The starting design is a 70-residue minibinder that lays a helix against a bacterial YkgJ family cysteine cluster protein, with further contacts from the preceding loop and the end of its first strand.

Starting binder: GFEEMIINFLGKTFLAVLDKDYEDEYNPYFYFIVKDLDTGEEYPVYVLKKYNTAIDVDFEIRLQLLKKLQ

Target: MEIDDLYAMIPRVPCPPGCITCCENFGVPSRTPVEDERIKAYLKEKGMSVKEATGTRCPYVTERGCSIYPVRPFICRLYGTSPNYMCIENYRPERLLSLEEEEELLHLYYLHFSEERR

Computed backbone of the complex, before any changes:
């Protein structure tokens, strides 16, 4: 299973342009080595540096939104889609995932990608 | 905060409680005792302190429960 296959199983949350509410309270997001390498490659392509959080605000948040949006980690994609990870601003996909679907996604992420989190 | 959390997961209900007595400047981990409320069984869970928000802590605990219960 490729990581993009897993991401494709997660419904899109209709976030308004520039919404960063969750990013202000997620700190450094949990990510697997495969996700970390994708982020590093993306940052290098854009001429940007790798960053570390110093508090609860994600270091990649900007006034225009998430600066790594195309390569954002699994938890950042799952947020807003499922019962344990509802968007605090109440943006919702057309259909929320069930608890069983959320658990299956976490299981697939663990099984295929979560050898070490960064 | 996340000092005490109810976690409904894998058809079970867990109570995750942060052990404040484990605090040490050199220790990179939060230490939780995660109790299965149906059986009383307890699981030690260590979460890296860089995961310092309720969402990340919750997510990390669930991933570790998958590992411990497999």
């Amino acid at each position: 299973m490729e990581i993009d296959d897993l991401y494709a199983m997660i419904p899109r949350v209709p976030c308004p342009p520039g919404c960063i509410t969750c990013c202000e309270n997620f700190g450094v997001p949990s990510r697997t080595p495969v996700e970390d390498e994708r982020i590093k490659a993306y940052l290098k392509e854009k001429g940007m540096s790798v960053k570390e959080a110093t508090g609860t605000r994600c270091p990649y948040v900007t006034e225009r939104g998430c600066s790594i949006y195309p390569v954002r980690p699994f938890i950042c994609r799952l947020y807003g889609t499922s019962p344990n990870y509802m968007c605090i601003e109440n943006y919702r996909p057309e259909r929320l995932l069930s608890l069983e679907e959320e658990e299956e996604l976490l299981h697939l992420y663990y099984l295929h990608f979560s050898e070490e989190r960064r | 905060g996340f000092e005490e959390m109810i976690i409904n997961f894998l058809g079970k209900t867990f109570l995750a409680v942060l052990d404040k007595d484990y605090e040490d400047e050199y220790n990179p981990y939060f230490y939780f005792i995660v109790k299965d409320l149906d059986t009383g069984e307890e699981y030690p869970v260590y979460v890296l302190k860089k995961y310092n928000t309720a969402i990340d802590v919750d997510f990390e605990i669930r991933l570790q429960l998958l590992k411990k219960l497999q």

Binder I55 and F59 sit against a hydrophobic patch around target I75, while binder L63 and L66 meet the target helix bearing L106, Y109 and Y110. All structures and binding effects here, however plausible, are computed rather than measured.

## Positions 51 and 63

What does Y51→L/L63→F do, given that Y51 touches target S30 and R118, and L63 target Y109 and R117? It is predicted to weaken binding. No reliable pose emerges, so neither substitution can be singled out.

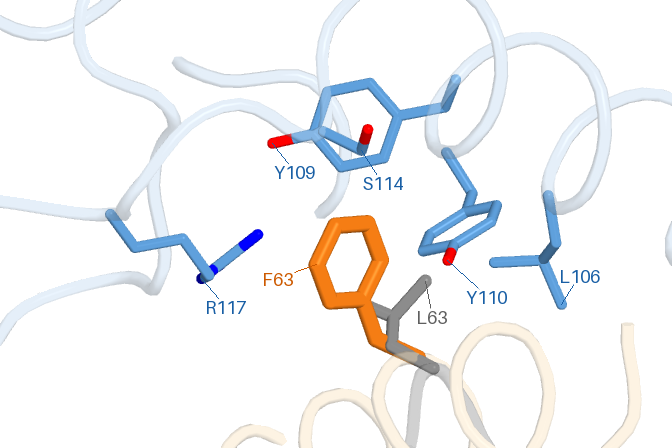
L63→F near target Y109 and R117, with the old side chain gray, the new orange and target residues blue. Each close-up shows one of several predicted models, with close polar atoms joined by dashes; the text follows the consensus of the predictions, so the two can differ.

## Positions 52 and 53

How does N52→S/T53→K fare, when N52 grazes target G55 and T56, and T53 rests on target N25, F26 and T56? This mutant is a poorer predicted binder. Its placement is uncertain, but lysine may be too long for threonine's niche.

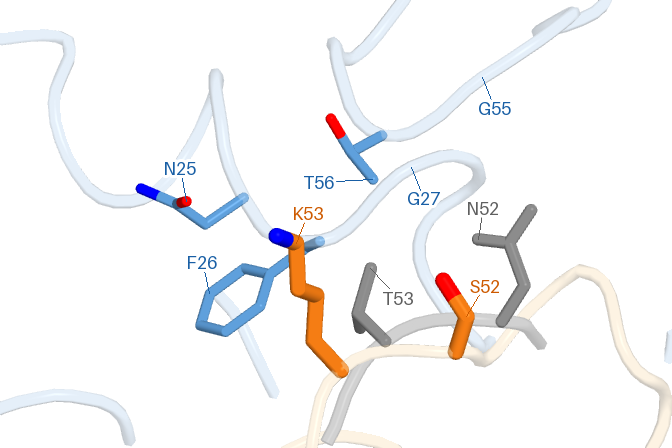
N52→S/T53→K beside target N25, F26, G55 and T56.

## Positions 9 and 11

F9 lies against target E103 and L106, and G11 brushes that same glutamate, so what comes of F9→Y/G11→Y? The pair is expected to hurt. There is no dependable pose, though replacing glycine could strain the loop.

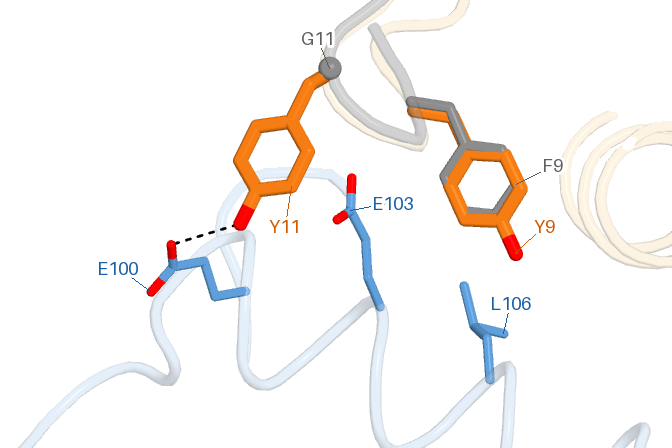
F9→Y/G11→Y near target E100, E103 and L106.

## Positions 9 and 50

What about F9→Y/K50→F, which repeats that strand substitution and removes a lysine lying near target R31 and hydrogen-bonded to the target R118 backbone? The modelled interface deteriorates. Without a settled pose, the cause is unclear.

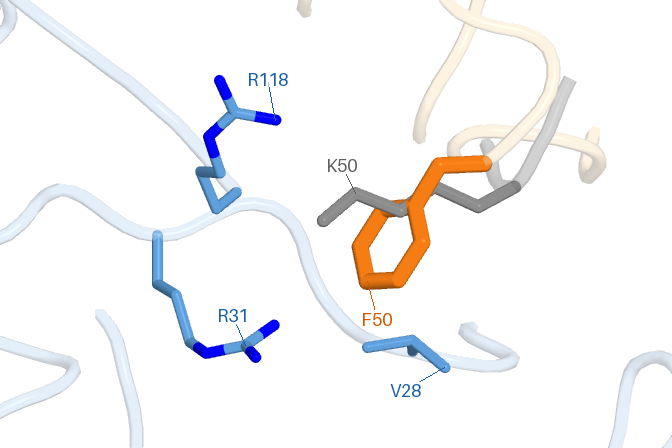
K50→F beside target V28, R31 and R118.

## Positions 50 and 53

What if K50→D/T53→W reverses the charge near target R31 and enlarges the residue against target F26? Predicted binding weakens greatly, with no convincing pose. Aspartate should suit a nearby arginine, so tryptophan's bulk is the likelier problem.

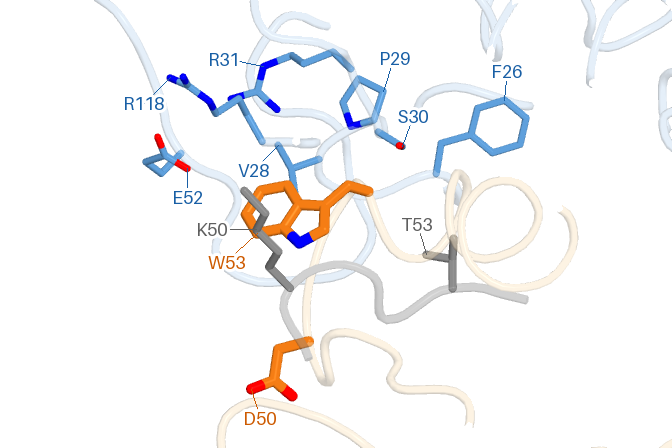
K50→D/T53→W overlaid on the parent pose, near target F26 and R31.

## Positions 64 and 67

Q64 only skims target R117, while K67 leans on target Y110; what follows from Q64→N/K67→E? The modelled interface improves, and this mutant becomes the parent sequence. Both contacts persist, and binder L66 gains target H107. Less positive charge may suit the target's arginine-bearing tail.

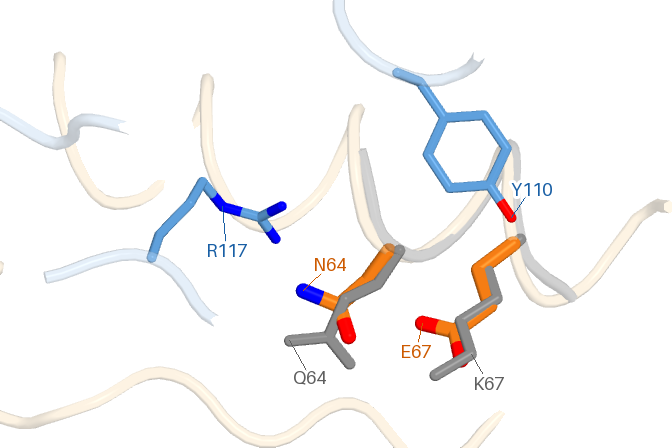
Q64→N/K67→E beside target Y110 and R117.

## Positions 58 and 59

What happens with D58→P/F59→I, where D58 hydrogen-bonds to target Y85 and F59 nestles among target S30, F74, I75 and Y109? It is expected to hurt badly. No trustworthy pose results; proline may distort the helix, and isoleucine may underfill the patch.

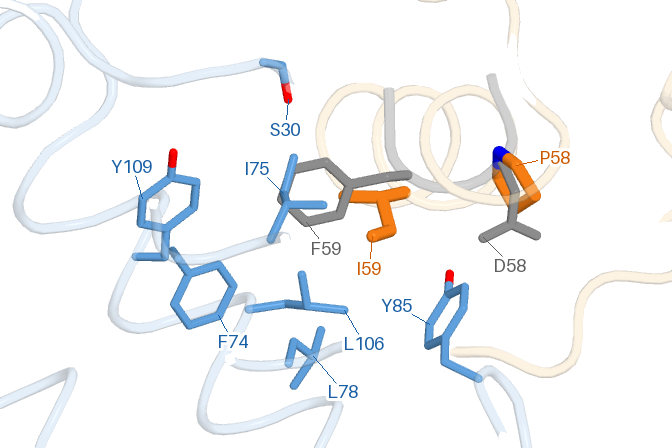
D58→P/F59→I among target F74, I75, Y85 and Y109.

## Positions 9 and 67

How does F9→E/E67→M fare, replacing the ring against target E103 and L106 and the acid against target Y110? It is a much poorer predicted binder. The pose is unresolved, but an acid facing target E103 could be repelled.

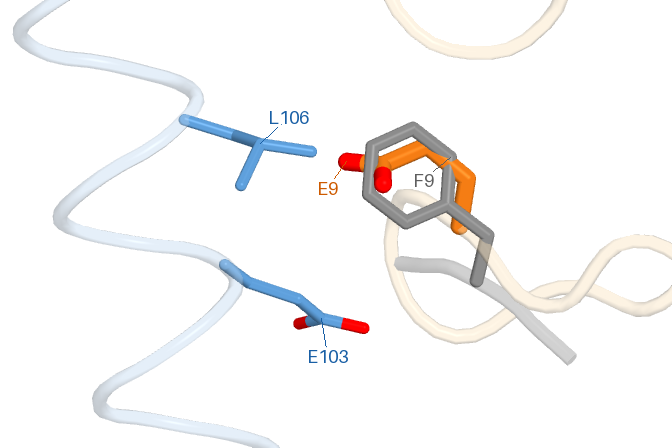
F9→E beside target E103 and L106.

## Positions 44 and 66

With P44 making no lasting contact and L66 touching target L106, H107 and Y110, what does P44→E/L66→F do? It is predicted to strengthen binding, and both substitutions are kept. F66 retains those partners, binder L10 settles against target E103, and binder F9 leaves target L106. The larger ring may cover the target helix better, though its effect is not isolated.

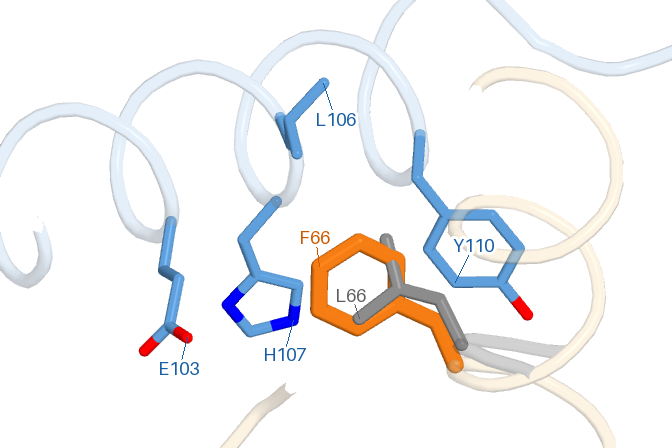
L66→F against target L106, H107 and Y110.

## Positions 9 and 51

What of F9→Y/Y51→Q, now that F9 touches target E103 and Y51 target S30, R117 and R118? This pair is expected to hurt. Y9 keeps its partner, but Q51 moves to target A53, and binder F66 trades target L106 for L111. Losing the ring at 51 may let the binder shift.

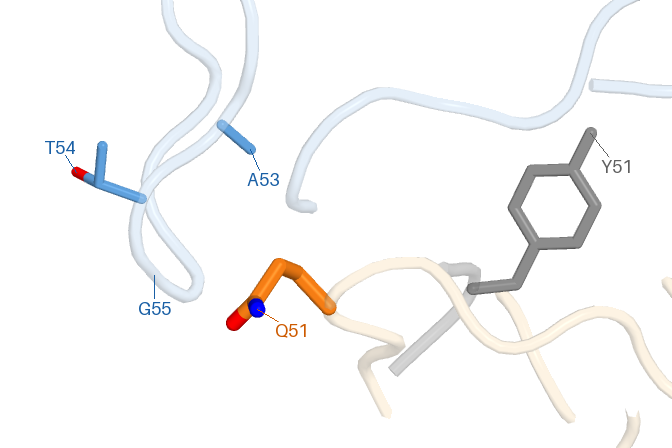
Y51→Q near target A53, T54 and G55, with the parent overlaid on the new pose.

## Positions 50 and 66

What results when K50→Y/F66→L replaces the lysine by target R31 and R118 and the ring on target L106, H107 and Y110? The modelled interface deteriorates sharply. Y50 meets target V28 and R118 without lysine's hydrogen bond, and L66 misses target H107. Either loss could contribute.

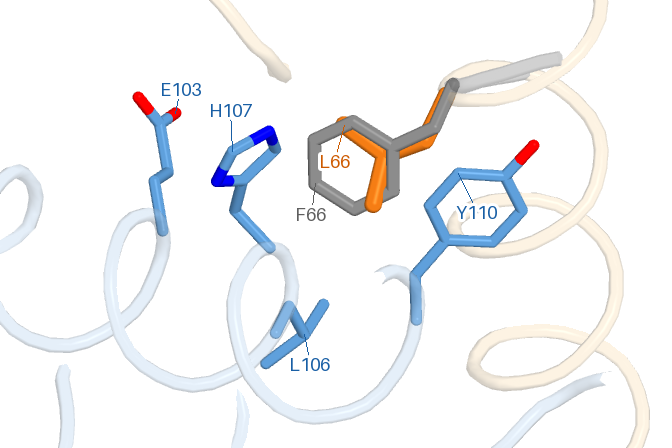
F66→L beside target L106, H107 and Y110.

## Positions 51 and 56

Binder Y51 and D56 hydrogen-bond to the target backbone at R118 and S30 respectively, so how does Y51→N/D56→M fare? It is predicted to weaken binding considerably. The mutant cannot be placed reliably; lost aromatic packing or crowding by methionine might be responsible.

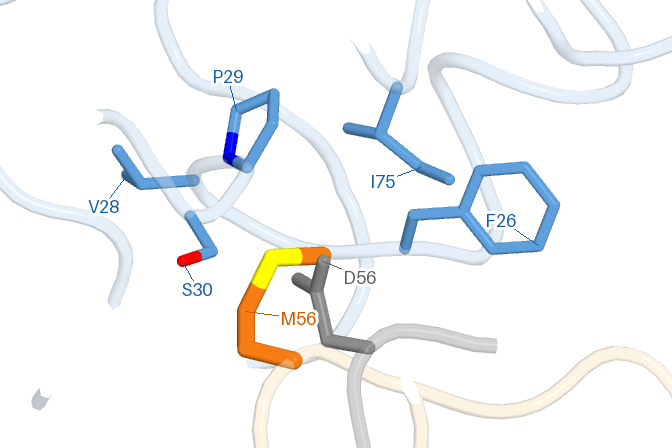
D56→M among target F26, V28, S30 and I75.

## Positions 50 and 56

What does K50→E/D56→T do to the lysine by target R31 and R118 and the aspartate bonded to target S30? It gives a better predicted binder, which becomes the parent sequence. E50 forms a salt bridge with target R31, and the new threonine makes only glancing contact. Binder Y51 gains target P29, F59 gains target Y85, and T53 hydrogen-bonds to the target F26 backbone. Turning repulsion into attraction probably contributes, although aspartate at 50 did not suffice alongside W53.

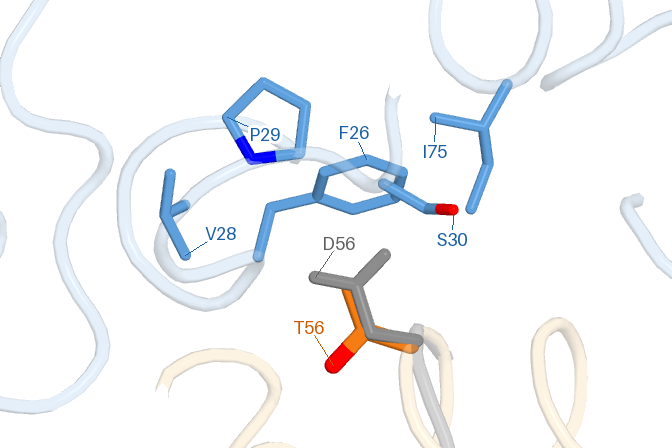
D56→T among target F26, V28, S30 and I75.

## Positions 51 and 67

Y51 now covers target V28, P29 and S30, while E67 touches target Y110 and pairs with target R118; what comes of Y51→N/E67→K? It is expected to hurt severely. No firm pose emerges, but losing the ring and placing lysine near arginine could both be costly.

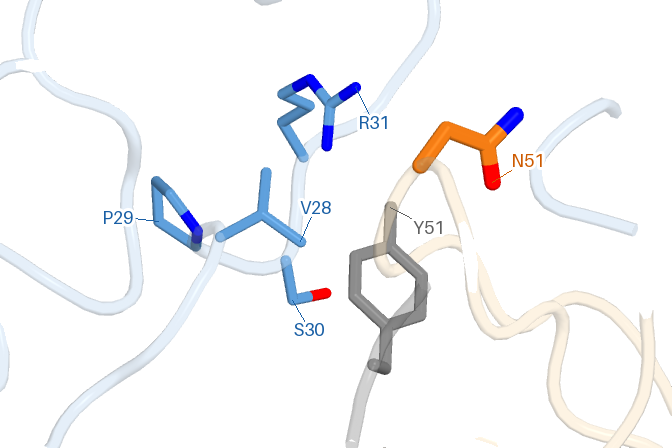
Y51→N overlaid on the parent pose, near target V28, P29 and S30.

## Positions 50 and 52

What if E50→A/N52→Q replaces the acid paired with target R31 and the asparagine grazing target G55? The mutant is a far poorer predicted binder. Q52 hydrogen-bonds to the target G55 backbone, A50 scarcely reaches target V28, and T53 switches its hydrogen bond from target F26 to N25. The new contacts apparently cannot replace the salt bridge.

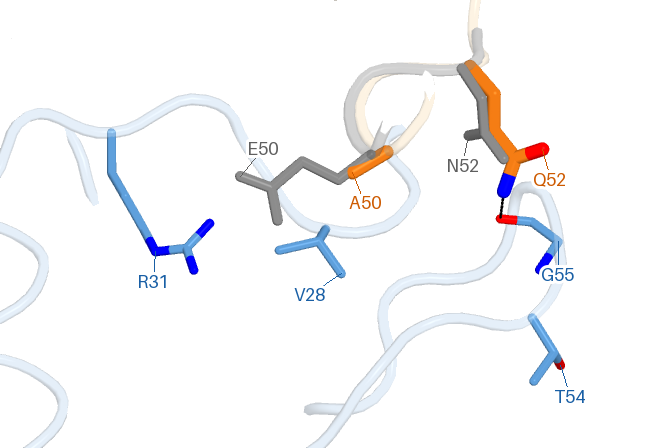
E50→A/N52→Q near target V28, R31 and G55.

## Positions 53 and 56

How does T53→L/T56→F fare, when binder T53 hydrogen-bonds to target F26 and binder T56 lightly brushes target F26, V28, S30 and I75? The modelled interface deteriorates markedly. L53 keeps its packing but loses the hydrogen bond, while F56 presses on target F26, V28, P29 and I75. Small polar residues seem to fit better here.

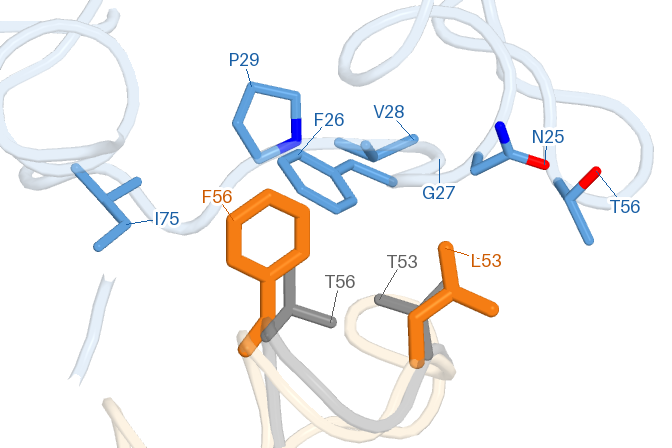
T53→L/T56→F among target N25, F26, V28, P29 and I75.

## Positions 48 and 67

L48 has no stable contact, whereas E67 meets target Y110 and R118, so what does L48→Y/E67→S do? It is predicted to weaken binding greatly. The pose is uncertain; serine cannot keep the salt bridge, though tyrosine might also disturb the binder's strand.

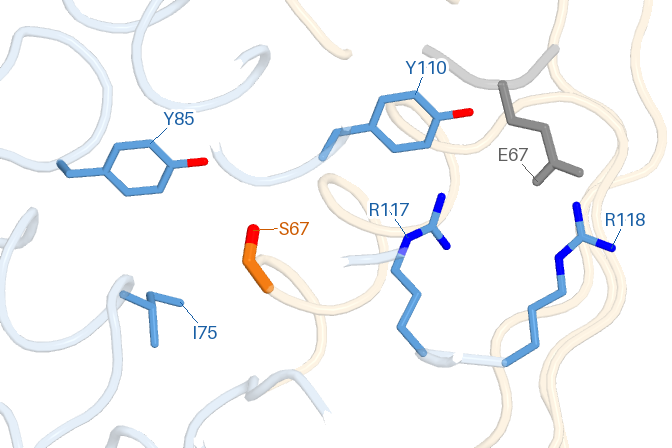
E67→S overlaid on the parent pose, with target Y110 and R118.

## What the target favors

The best design carries P44→E/K50→E/D56→T/Q64→N/L66→F/K67→E. It is a far better predicted binder than the start, with a confidently modelled interface.

Its sequence: GFEEMIINFLGKTFLAVLDKDYEDEYNPYFYFIVKDLDTGEEYEVYVLKEYNTAITVDFEIRLNLFEKLQ

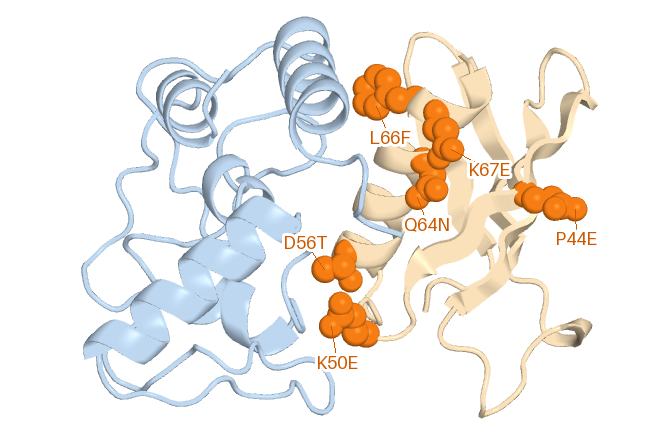
The final complex, with the target pale blue, the binder pale orange and substituted side chains as orange spheres.

Substitutions came in pairs, so individual preferences are inferences. The predictions favor a hydrophobic helix face: I55 on target F26, Y79 and Y85, F59 among target F74, I75 and Y109, L63 on target Y109, and an aromatic ring at 66 across target L106, H107 and Y110. Alongside, binder D58 and E60 hydrogen-bond to target Y85 and S30.

Around this core, they favor glutamates at 50 and 67 facing target R31 and R118, tyrosine at 51 on the target's V28–S30 loop, small threonines at 53 and 56, and binder F9 and L10 against target E103. They argue against positive charge near those arginines, an acid at 9, bulk at 53 or 56, proline within the helix, and removing the rings at 51, 59 or 66.